# Tuning a nanobody against an Mth938-like domain

The target is an Mth938-like domain-containing protein from Hyphomicrobiales, and the sequence used here may be just one domain of it. The binding site spans a helix, neighbouring strands and nearby loops, mixing nonpolar surface with charged side chains.

Target sequence: MSHRGSILATPSGVRKWPVTSFAEVTEDSLRPVIDEAGTIDFLLVGTGPDIAFFPPALREALKAAGITVEAMATGAAARTYNVLVAEERRVAAALIAVD

The binder is a 120-residue nanobody (VHH), which starts as: QVQLVESGGGLVQAGGSLRLSCAASGSSFSAYLMGWYRQAPGKQREVVATSFLSGNIYYADSVKGRFTISRDNDKNTVDLQMNNLKPEDTADYYCRAIFITADDDLLDYWGQGTQVTVSS

Computed backbone of the complex, before any changes:
């Protein structure tokens, strides 16, 4: 792997996400996604090696920006993101690293 | 091997309704994502509706309020109820199902399509 950290992928590009575990995810850590609201219908969240429960308060914050959250294991999120972005869907991904 | 079979297409007058159905066979578990796409003559295929296993749903703006996607995990089916049909809805409609295995492999299946023609 050429990159071994968590990543954010938005319509403007892919970048390193300075979050090492799902417990660290906050509205502030997702600010780059929220800043591109209006170009994103849903955010695929890779929660790590196994699916984890996405906090309701954070889900509501994203919904208020018009972004629906789909939480899943990181591998599933990455693969689903790649398929949907290839067909030009309005999607972003926030992927917690797995290793 | 998973196969997707669409049904319910046909000819309908503008303002009418149709219900499309898609049955997935050959899988012992539910698709992570099922959806409906359409392709009008001379146009690119476009998404109509997406249903995630979680229950989240997406609709294209052109069909919001008129189309409803639903799925039945016990029957491995996904349906598209299309109301207030317009000539612009004329297209081949395709079912799609995405499965993600325990090894995180993505299996992406498409149906053969069903024709919907909406006359004025």
């Amino acid at each position: 792997m050429s990159h071994r950290g968590s990543i954010l992928a938005t319509p403007s590009g892919v970048r390193k996400w300075p979050v090492t575990s799902f417990a660290e995810v906050t509205e502030d850590s997702l600010r780059p996604v929220i800043d591109e609201a209006g170009t994103i219908d849903f955010l695929l969240v890779g929660t790590g090696p196994d699916i984890a429960f996405f906090p309701p308060a954070l889900r509501e914050a994203l919904k208020a920006a018009g972004i629906t959250v789909e939480a899943m294991a990181t591998g599933a999120a990455a693969r689903t993101y790649n398929v949907l972005v290839a067909e030009e869907r309005r999607v972003a991904a926030a992927l917690i690293a797995v290793d | 091997q998973v196969q997707l079979v669409e049904s319910g297409g046909g000819l309908v007058q503008a303002g009418g309704s149709l219900r499309l159905s898609c049955a997935a066979s050959g899988s012992s578990f539910s698709a992570y994502l099922m959806g409906w796409y359409r392709q009008a003559p001379g146009k690119q295929r476009e998404v109509v509706a997406t249903s995630f296993l979680s229950g989240n749903i997406y609709y294209a703006d052109s069909v919001k309020g008129r189309f409803t996607i639903s799925r039945d995990n016990d029957k491995n089916t996904v349906d598209l109820q299309m109301n207030n049909l317009k000539p612009e809805d004329t297209a081949d409609y395709y079912c799609r199902a995405i499965f993600i295995t325990a090894d995180d492999d993505l299996l992406d299946y498409w149906g053969q399509g069903t024709q919907v023609t909406v006359s004025s």

Residues are numbered sequentially along each chain, without an antibody numbering scheme. Every structure and every verdict here comes from computation, and none from measurement.

In the starting model, the binder's CDR2 lies against the target's strands around F42, T68 and E70, while CDR1 touches target M72. CDR3 follows the target helix from A76 to E87, and framework residues reach target E87 and R89. Each mutant is built from and compared with the incumbent, the best design so far. Mutations always refer to the binder.

## CDR2 on the strands and the salt bridge to the helix

Mutant 1 combines N56R with R96H and is predicted to bind far worse. In the incumbent, binder N56 rests on target T68 and E70 and hydrogen-bonds to E70 and the V69 backbone, while binder R96 forms a salt bridge with target E87. The mutant has no reliable placement, so neither mutation can be singled out.

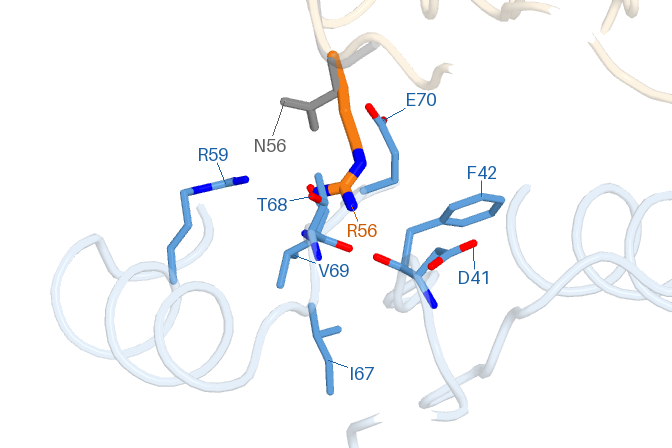
N56R is laid onto the incumbent's pose near target T68, V69 and E70, with the old side chain gray, the new one orange and target residues blue. Only one of the repeated predictions is pictured each time, with dashes for its possible hydrogen bonds; a bond that most other predictions lack is treated as absent in the text.

Mutant 2 carries R96Y alone and is a much poorer predicted binder. Its pose is uncertain, but tyrosine has no positive charge to offer target E87. Loss of the salt bridge is the likely cause.

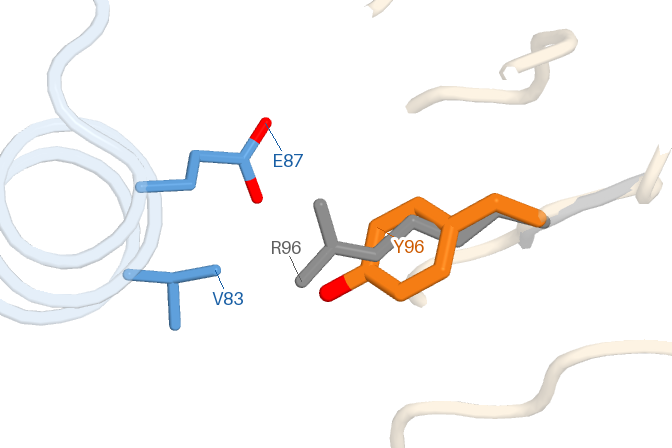
R96Y is overlaid on the incumbent's pose beside target V83 and E87.

With Y32F and F52I, mutant 3 is expected to be a far weaker binder. Binder Y32 normally touches target M72, and binder F52 lies against target F42 and E70. One mutation removes a hydroxyl and the other trades a flat ring for a branched chain. Without a dependable pose, their effects cannot be separated.

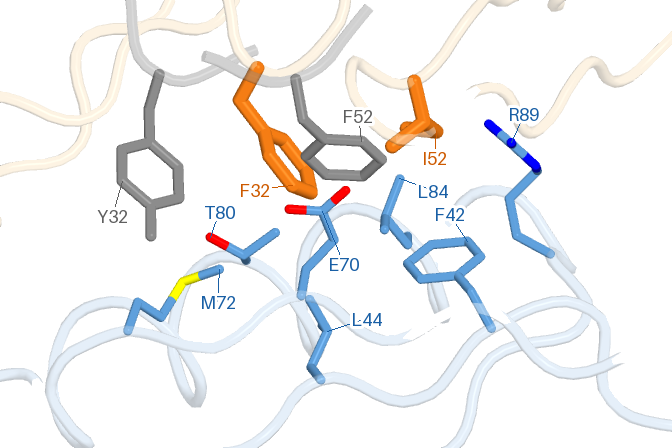
Y32F and F52I appear among target F42, E70, M72 and T80.

Mutant 4 introduces N56T, and the modelled interaction gets weaker. Threonine keeps a hydrogen bond to target E70 but gives up the bond to the V69 backbone and the packing against T68 and E70. The shorter, branched side chain probably covers too little of this strand.

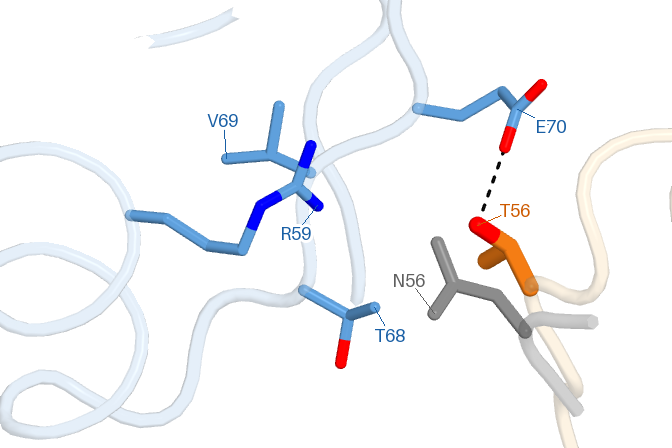
N56T faces target T68, V69 and E70.

Mutant 5 pairs F52Y with L106M and is predicted to bind much worse. It adds a hydroxyl to the ring beside target F42 and E70, and puts a more flexible chain where leucine meets target R79 and V83. Either could disturb packing, but the model finds no convincing arrangement to inspect.

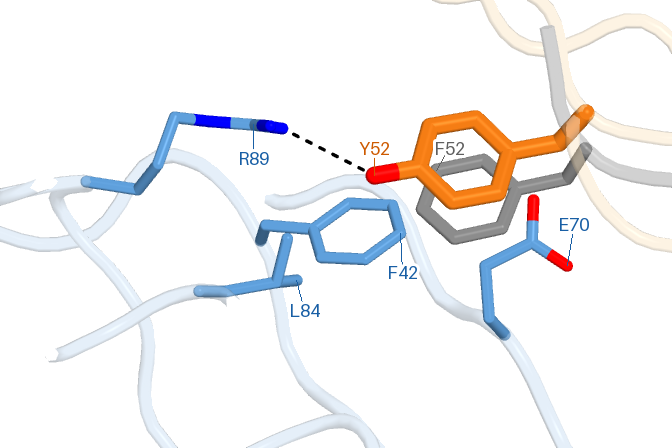
F52Y is shown with target F42, E70, L84 and R89.

## CDR1 and the edge of CDR2

Mutant 6, Y32L, is a better predicted binder. Leucine keeps the contact with target M72 that tyrosine makes, and also reaches target T80. A compact aliphatic side chain plausibly fits well between the methionine and the threonine's methyl group. Y32L is carried forward in the new incumbent.

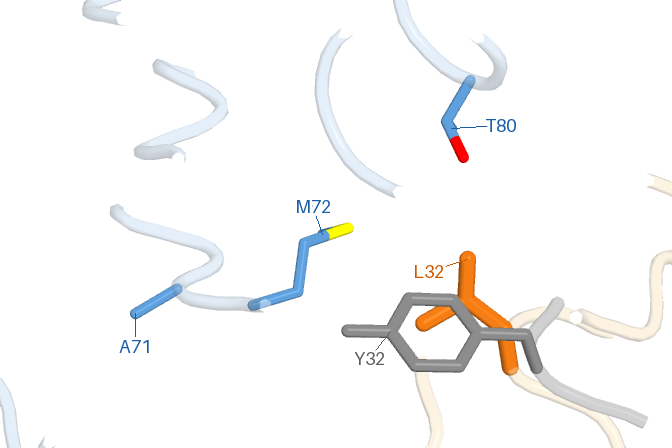
Y32L sits near target A71, M72 and T80.

In mutant 7, F52M and N56I, the modelled interaction gets far weaker. The binder loses the aromatic ring next to target F42, along with the amide that bonds to target V69 and E70. No trustworthy pose emerges to show which loss matters more.

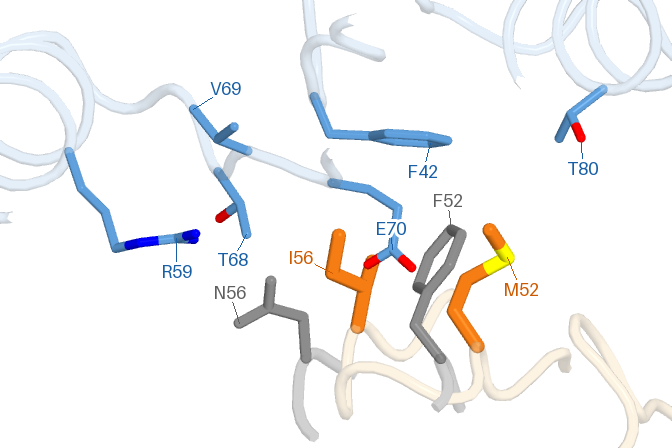
N56I and F52M are drawn with target F42, T68, V69 and E70.

Mutant 8 brings N56D and Y58W and is predicted to bind worse. Binder D56 still touches target T68, but loses the asparagine's hydrogen bonds and puts a negative charge near target E70. At binder position 58, tyrosine's contact with target R89 gives way to tryptophan packing against D41 and F42 and hydrogen-bonding to D41. Binder L106 also picks up target T80. Charge repulsion may outweigh these gains, though neither mutation is tested alone.

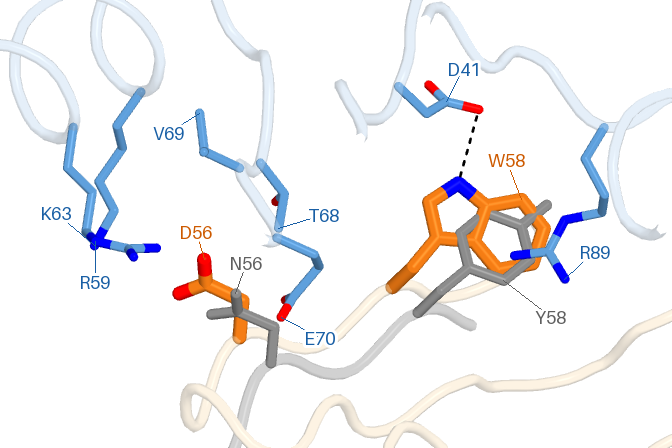
N56D and Y58W appear with target D41, T68, E70 and R89.

## CDR3 along the helix, CDR2 across the strands

Mutant 9, with S54N and D104Y, is a far poorer predicted binder. In the incumbent, binder S54 hydrogen-bonds to target E70, and the backbone of binder D104 bonds to target R79. Both replacements are larger and might crowd the interface, but the mutant's placement is too uncertain to tell.

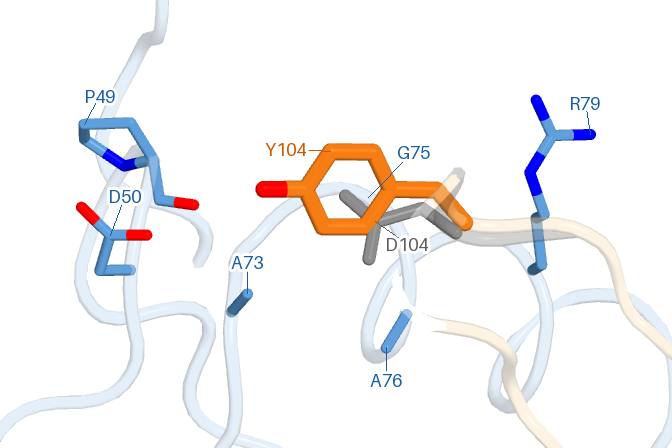
D104Y is laid onto the incumbent's pose near target P49, D50, A73 and R79.

Mutant 10, with N56Y and L106W, is expected to be a stronger binder. Binder Y56 exchanges the asparagine's hydrogen bonds for packing across target D41, F42 and T68. Binder W106 keeps leucine's contacts with target R79 and V83, adds A76 and T80, and hydrogen-bonds to T80.

The pose also shifts. Binder L32 gains target E70 and binder F52 gains target T80 and L84, while binder V47 leaves target R89 and binder D104 loses its backbone bond to target R79. Broad aromatic faces seem to suit both the strands and the helix, although the credit belongs to the pair. Both mutations join Y32L in the incumbent.

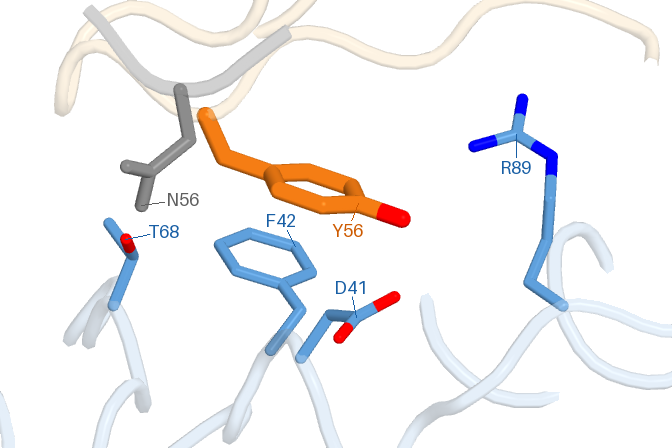
N56Y is shown with target D41, F42 and T68, with the old binder laid onto the new pose.

Mutant 11 makes S54G and Y56R and is predicted to bind far worse. Binder S54 holds target E70 through side-chain and backbone hydrogen bonds, and binder Y56 covers the patch around target F42. The mutant docks differently, with its G54 only grazing target V85, A86 and E88, and its R56 brushing target T39 and R89. Losing hydroxyl and ring together apparently unseats CDR2.

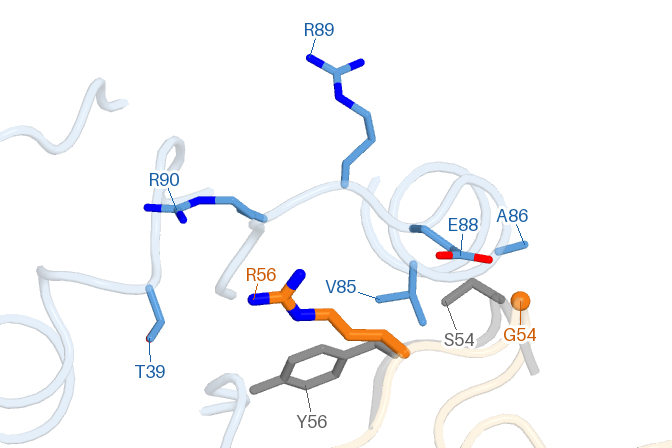
Y56R and S54G appear near target T39, V85, A86, E88 and R89, with the old binder laid onto the new pose.

## CDR1 and the tip of CDR3

With L32R and L53H, mutant 12 is expected to be a much weaker binder. Binder L32 lies against target E70, M72 and T80, whereas binder L53 only skims E70. Neither replacement keeps a stable contact, the pose moves, and binder W106 loses its packing on target T80. A long, charged arginine may fit poorly where leucine sits, but the histidine could contribute too.

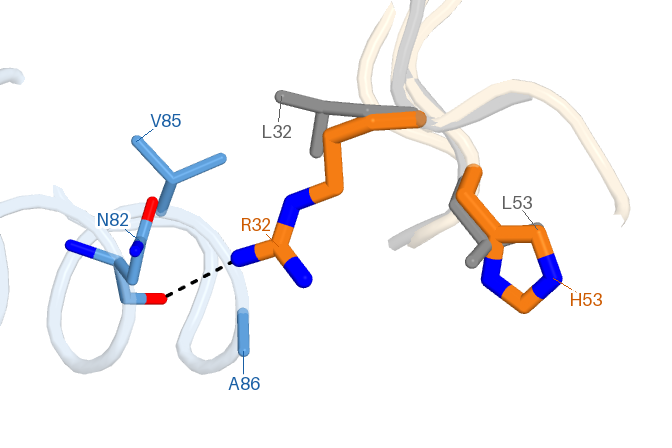
L32R and L53H are drawn with target N82, V85 and A86, with the old binder laid onto the new pose.

Mutant 13 carries D104N alone, and the modelled interaction gets far weaker. Binder D104 sits near the like-charged target D50, so removing the charge looks helpful. Instead the binder shifts, its N104 makes only glancing contact with target V98, and binder L32, S54 and I100 lose their packing on target T80, E70 and M72, respectively. The contacts do not explain why the pose moves.

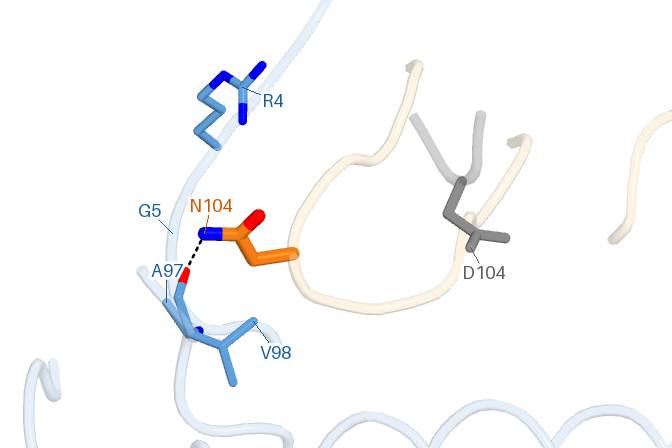
D104N is shown near target R4, G5, A97 and V98, with the old binder laid onto the new pose.

Mutant 14, S28T, is predicted to bind about as well as the incumbent. Neither serine nor threonine at this CDR1 position makes lasting contact with the target, which probably explains the indifference. The mutation is not kept.

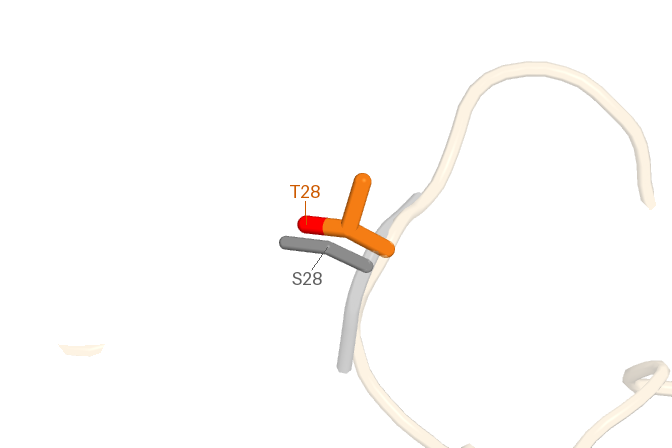
S28T is shown with no target residue close enough to draw.

Mutant 15 combines I100V with D104N and is predicted to bind better. Binder V100 keeps isoleucine's contact with target A76 but lets go of M72. Binder N104 replaces the like-charge pairing with a hydrogen bond to target D50, bonds to the backbone of target P49 and rests against target A73.

Only I100V separates this mutant from mutant 13, so the effect of D104N depends on its context. Perhaps the smaller valine lets CDR3 settle where the amide can reach the target loop, though I100V is never tested alone. Both mutations enter the incumbent.

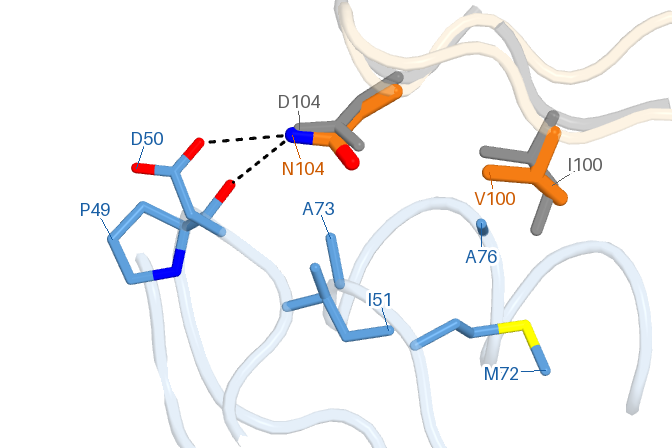
D104N and I100V appear with target P49, D50, M72, A73 and A76.

## The salt bridge and the aromatic face of CDR2

Mutant 16, Y58A with R96K, is a much poorer predicted binder. Binder A58 hardly reaches target R89, against which the tyrosine packs. Binder K96 keeps a positive charge but loses the salt bridge, only brushing target V83 and E87, and binder V47 also loses contact with E87. Arginine's reach and broad guanidinium group may matter beyond its charge, although the missing ring confounds the comparison.

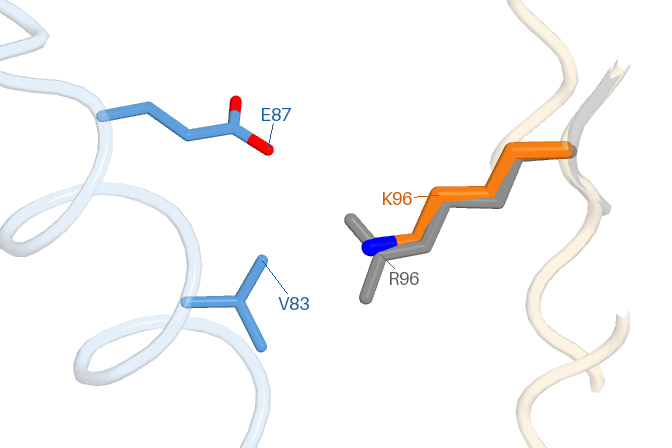
R96K is drawn beside target V83 and E87.

Mutant 17 has Y56R alone and is expected to be a far weaker binder. Arginine might seem a match for the nearby target acids D41 and E70, yet no reliable pose results. This suggests that the ring's fit over target D41, F42 and T68 matters more than an opposite charge.

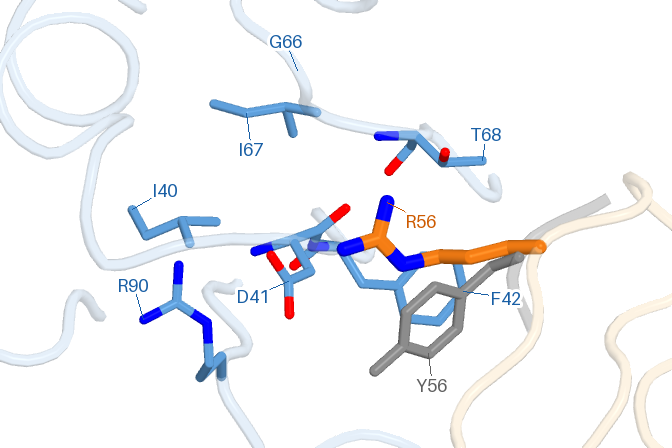
Y56R is overlaid on the incumbent's pose near target D41, F42 and T68.

In mutant 18, F52Y and Y56T, the modelled interaction gets much weaker. Binder F52 is surrounded by target F42, E70, T80 and L84, where an added hydroxyl may be hard to accommodate. Threonine at binder position 56 also offers much less surface than tyrosine. Both readings are tentative because the pose is unresolved.

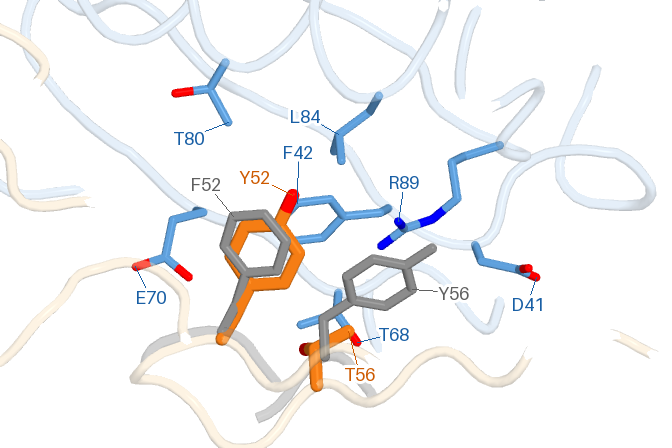
F52Y and Y56T are laid onto the incumbent's pose among target F42, T68, E70, T80 and L84.

Mutant 19 pairs F52I with Y58D and is predicted to bind far worse. It removes both the binder ring beside target F42 and L84 and the one against target R89. Lost aromatic packing is a plausible cause, but the model cannot place this mutant with confidence.

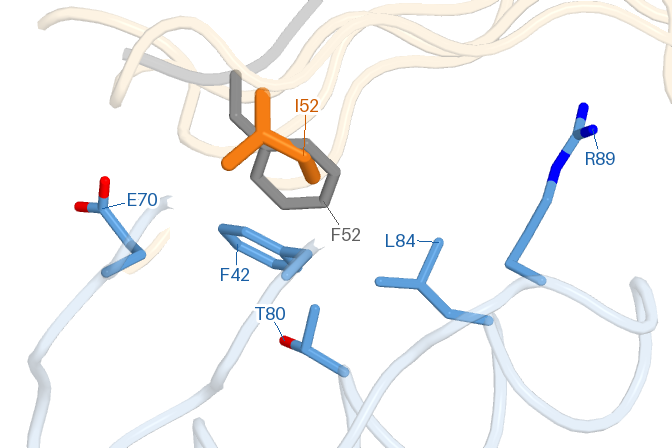
F52I is shown among target F42, E70, T80, L84 and R89.

## The whole interface

The best design is mutant 15, which carries Y32L, N56Y, I100V, D104N and L106W. It is predicted to bind far better than the starting nanobody, and its interface is modelled with confidence.

Final sequence: QVQLVESGGGLVQAGGSLRLSCAASGSSFSALLMGWYRQAPGKQREVVATSFLSGYIYYADSVKGRFTISRDNDKNTVDLQMNNLKPEDTADYYCRAIFVTADNDWLDYWGQGTQVTVSS

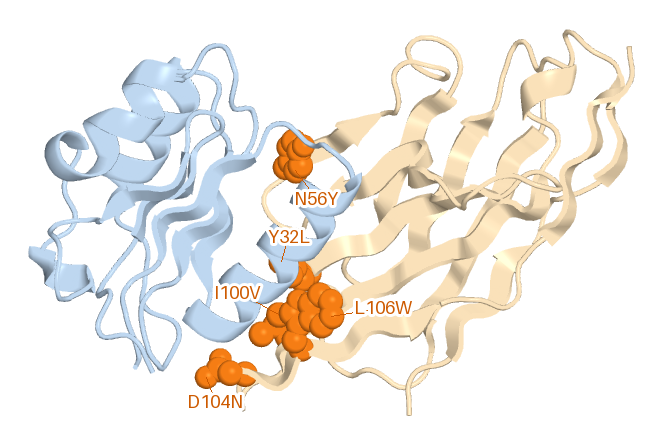
The final complex shows the target in pale blue and the binder in pale orange, with side chains that differ from the start as orange spheres.

On the target's strands, the predictions favor an aromatic CDR2. Binder F52 spans target F42, E70, T80 and L84, binder Y56 covers target D41, F42 and T68, and binder Y58 leans on target R89. The small, polar binder S54 supplies hydrogen bonds to target E70.

Along the helix, they favor arginine at binder position 96 to pair with target E87, supported by binder Y37, and a large aromatic at position 106 to cover target A76, R79, T80 and V83. Compact aliphatic side chains suit binder position 32, against target M72, and position 100, against target A76. A neutral amide at binder position 104 suits the target loop at P49 and D50, but here only alongside V100.

The predictions argue against replacing binder R96 or placing arginine or threonine at position 56, and probably against an acid there, close to target E70. Every mutant that alters binder F52, S54 or Y58 also fares worse, as does the one with a charge at position 32, although each carries a second mutation that may share the blame.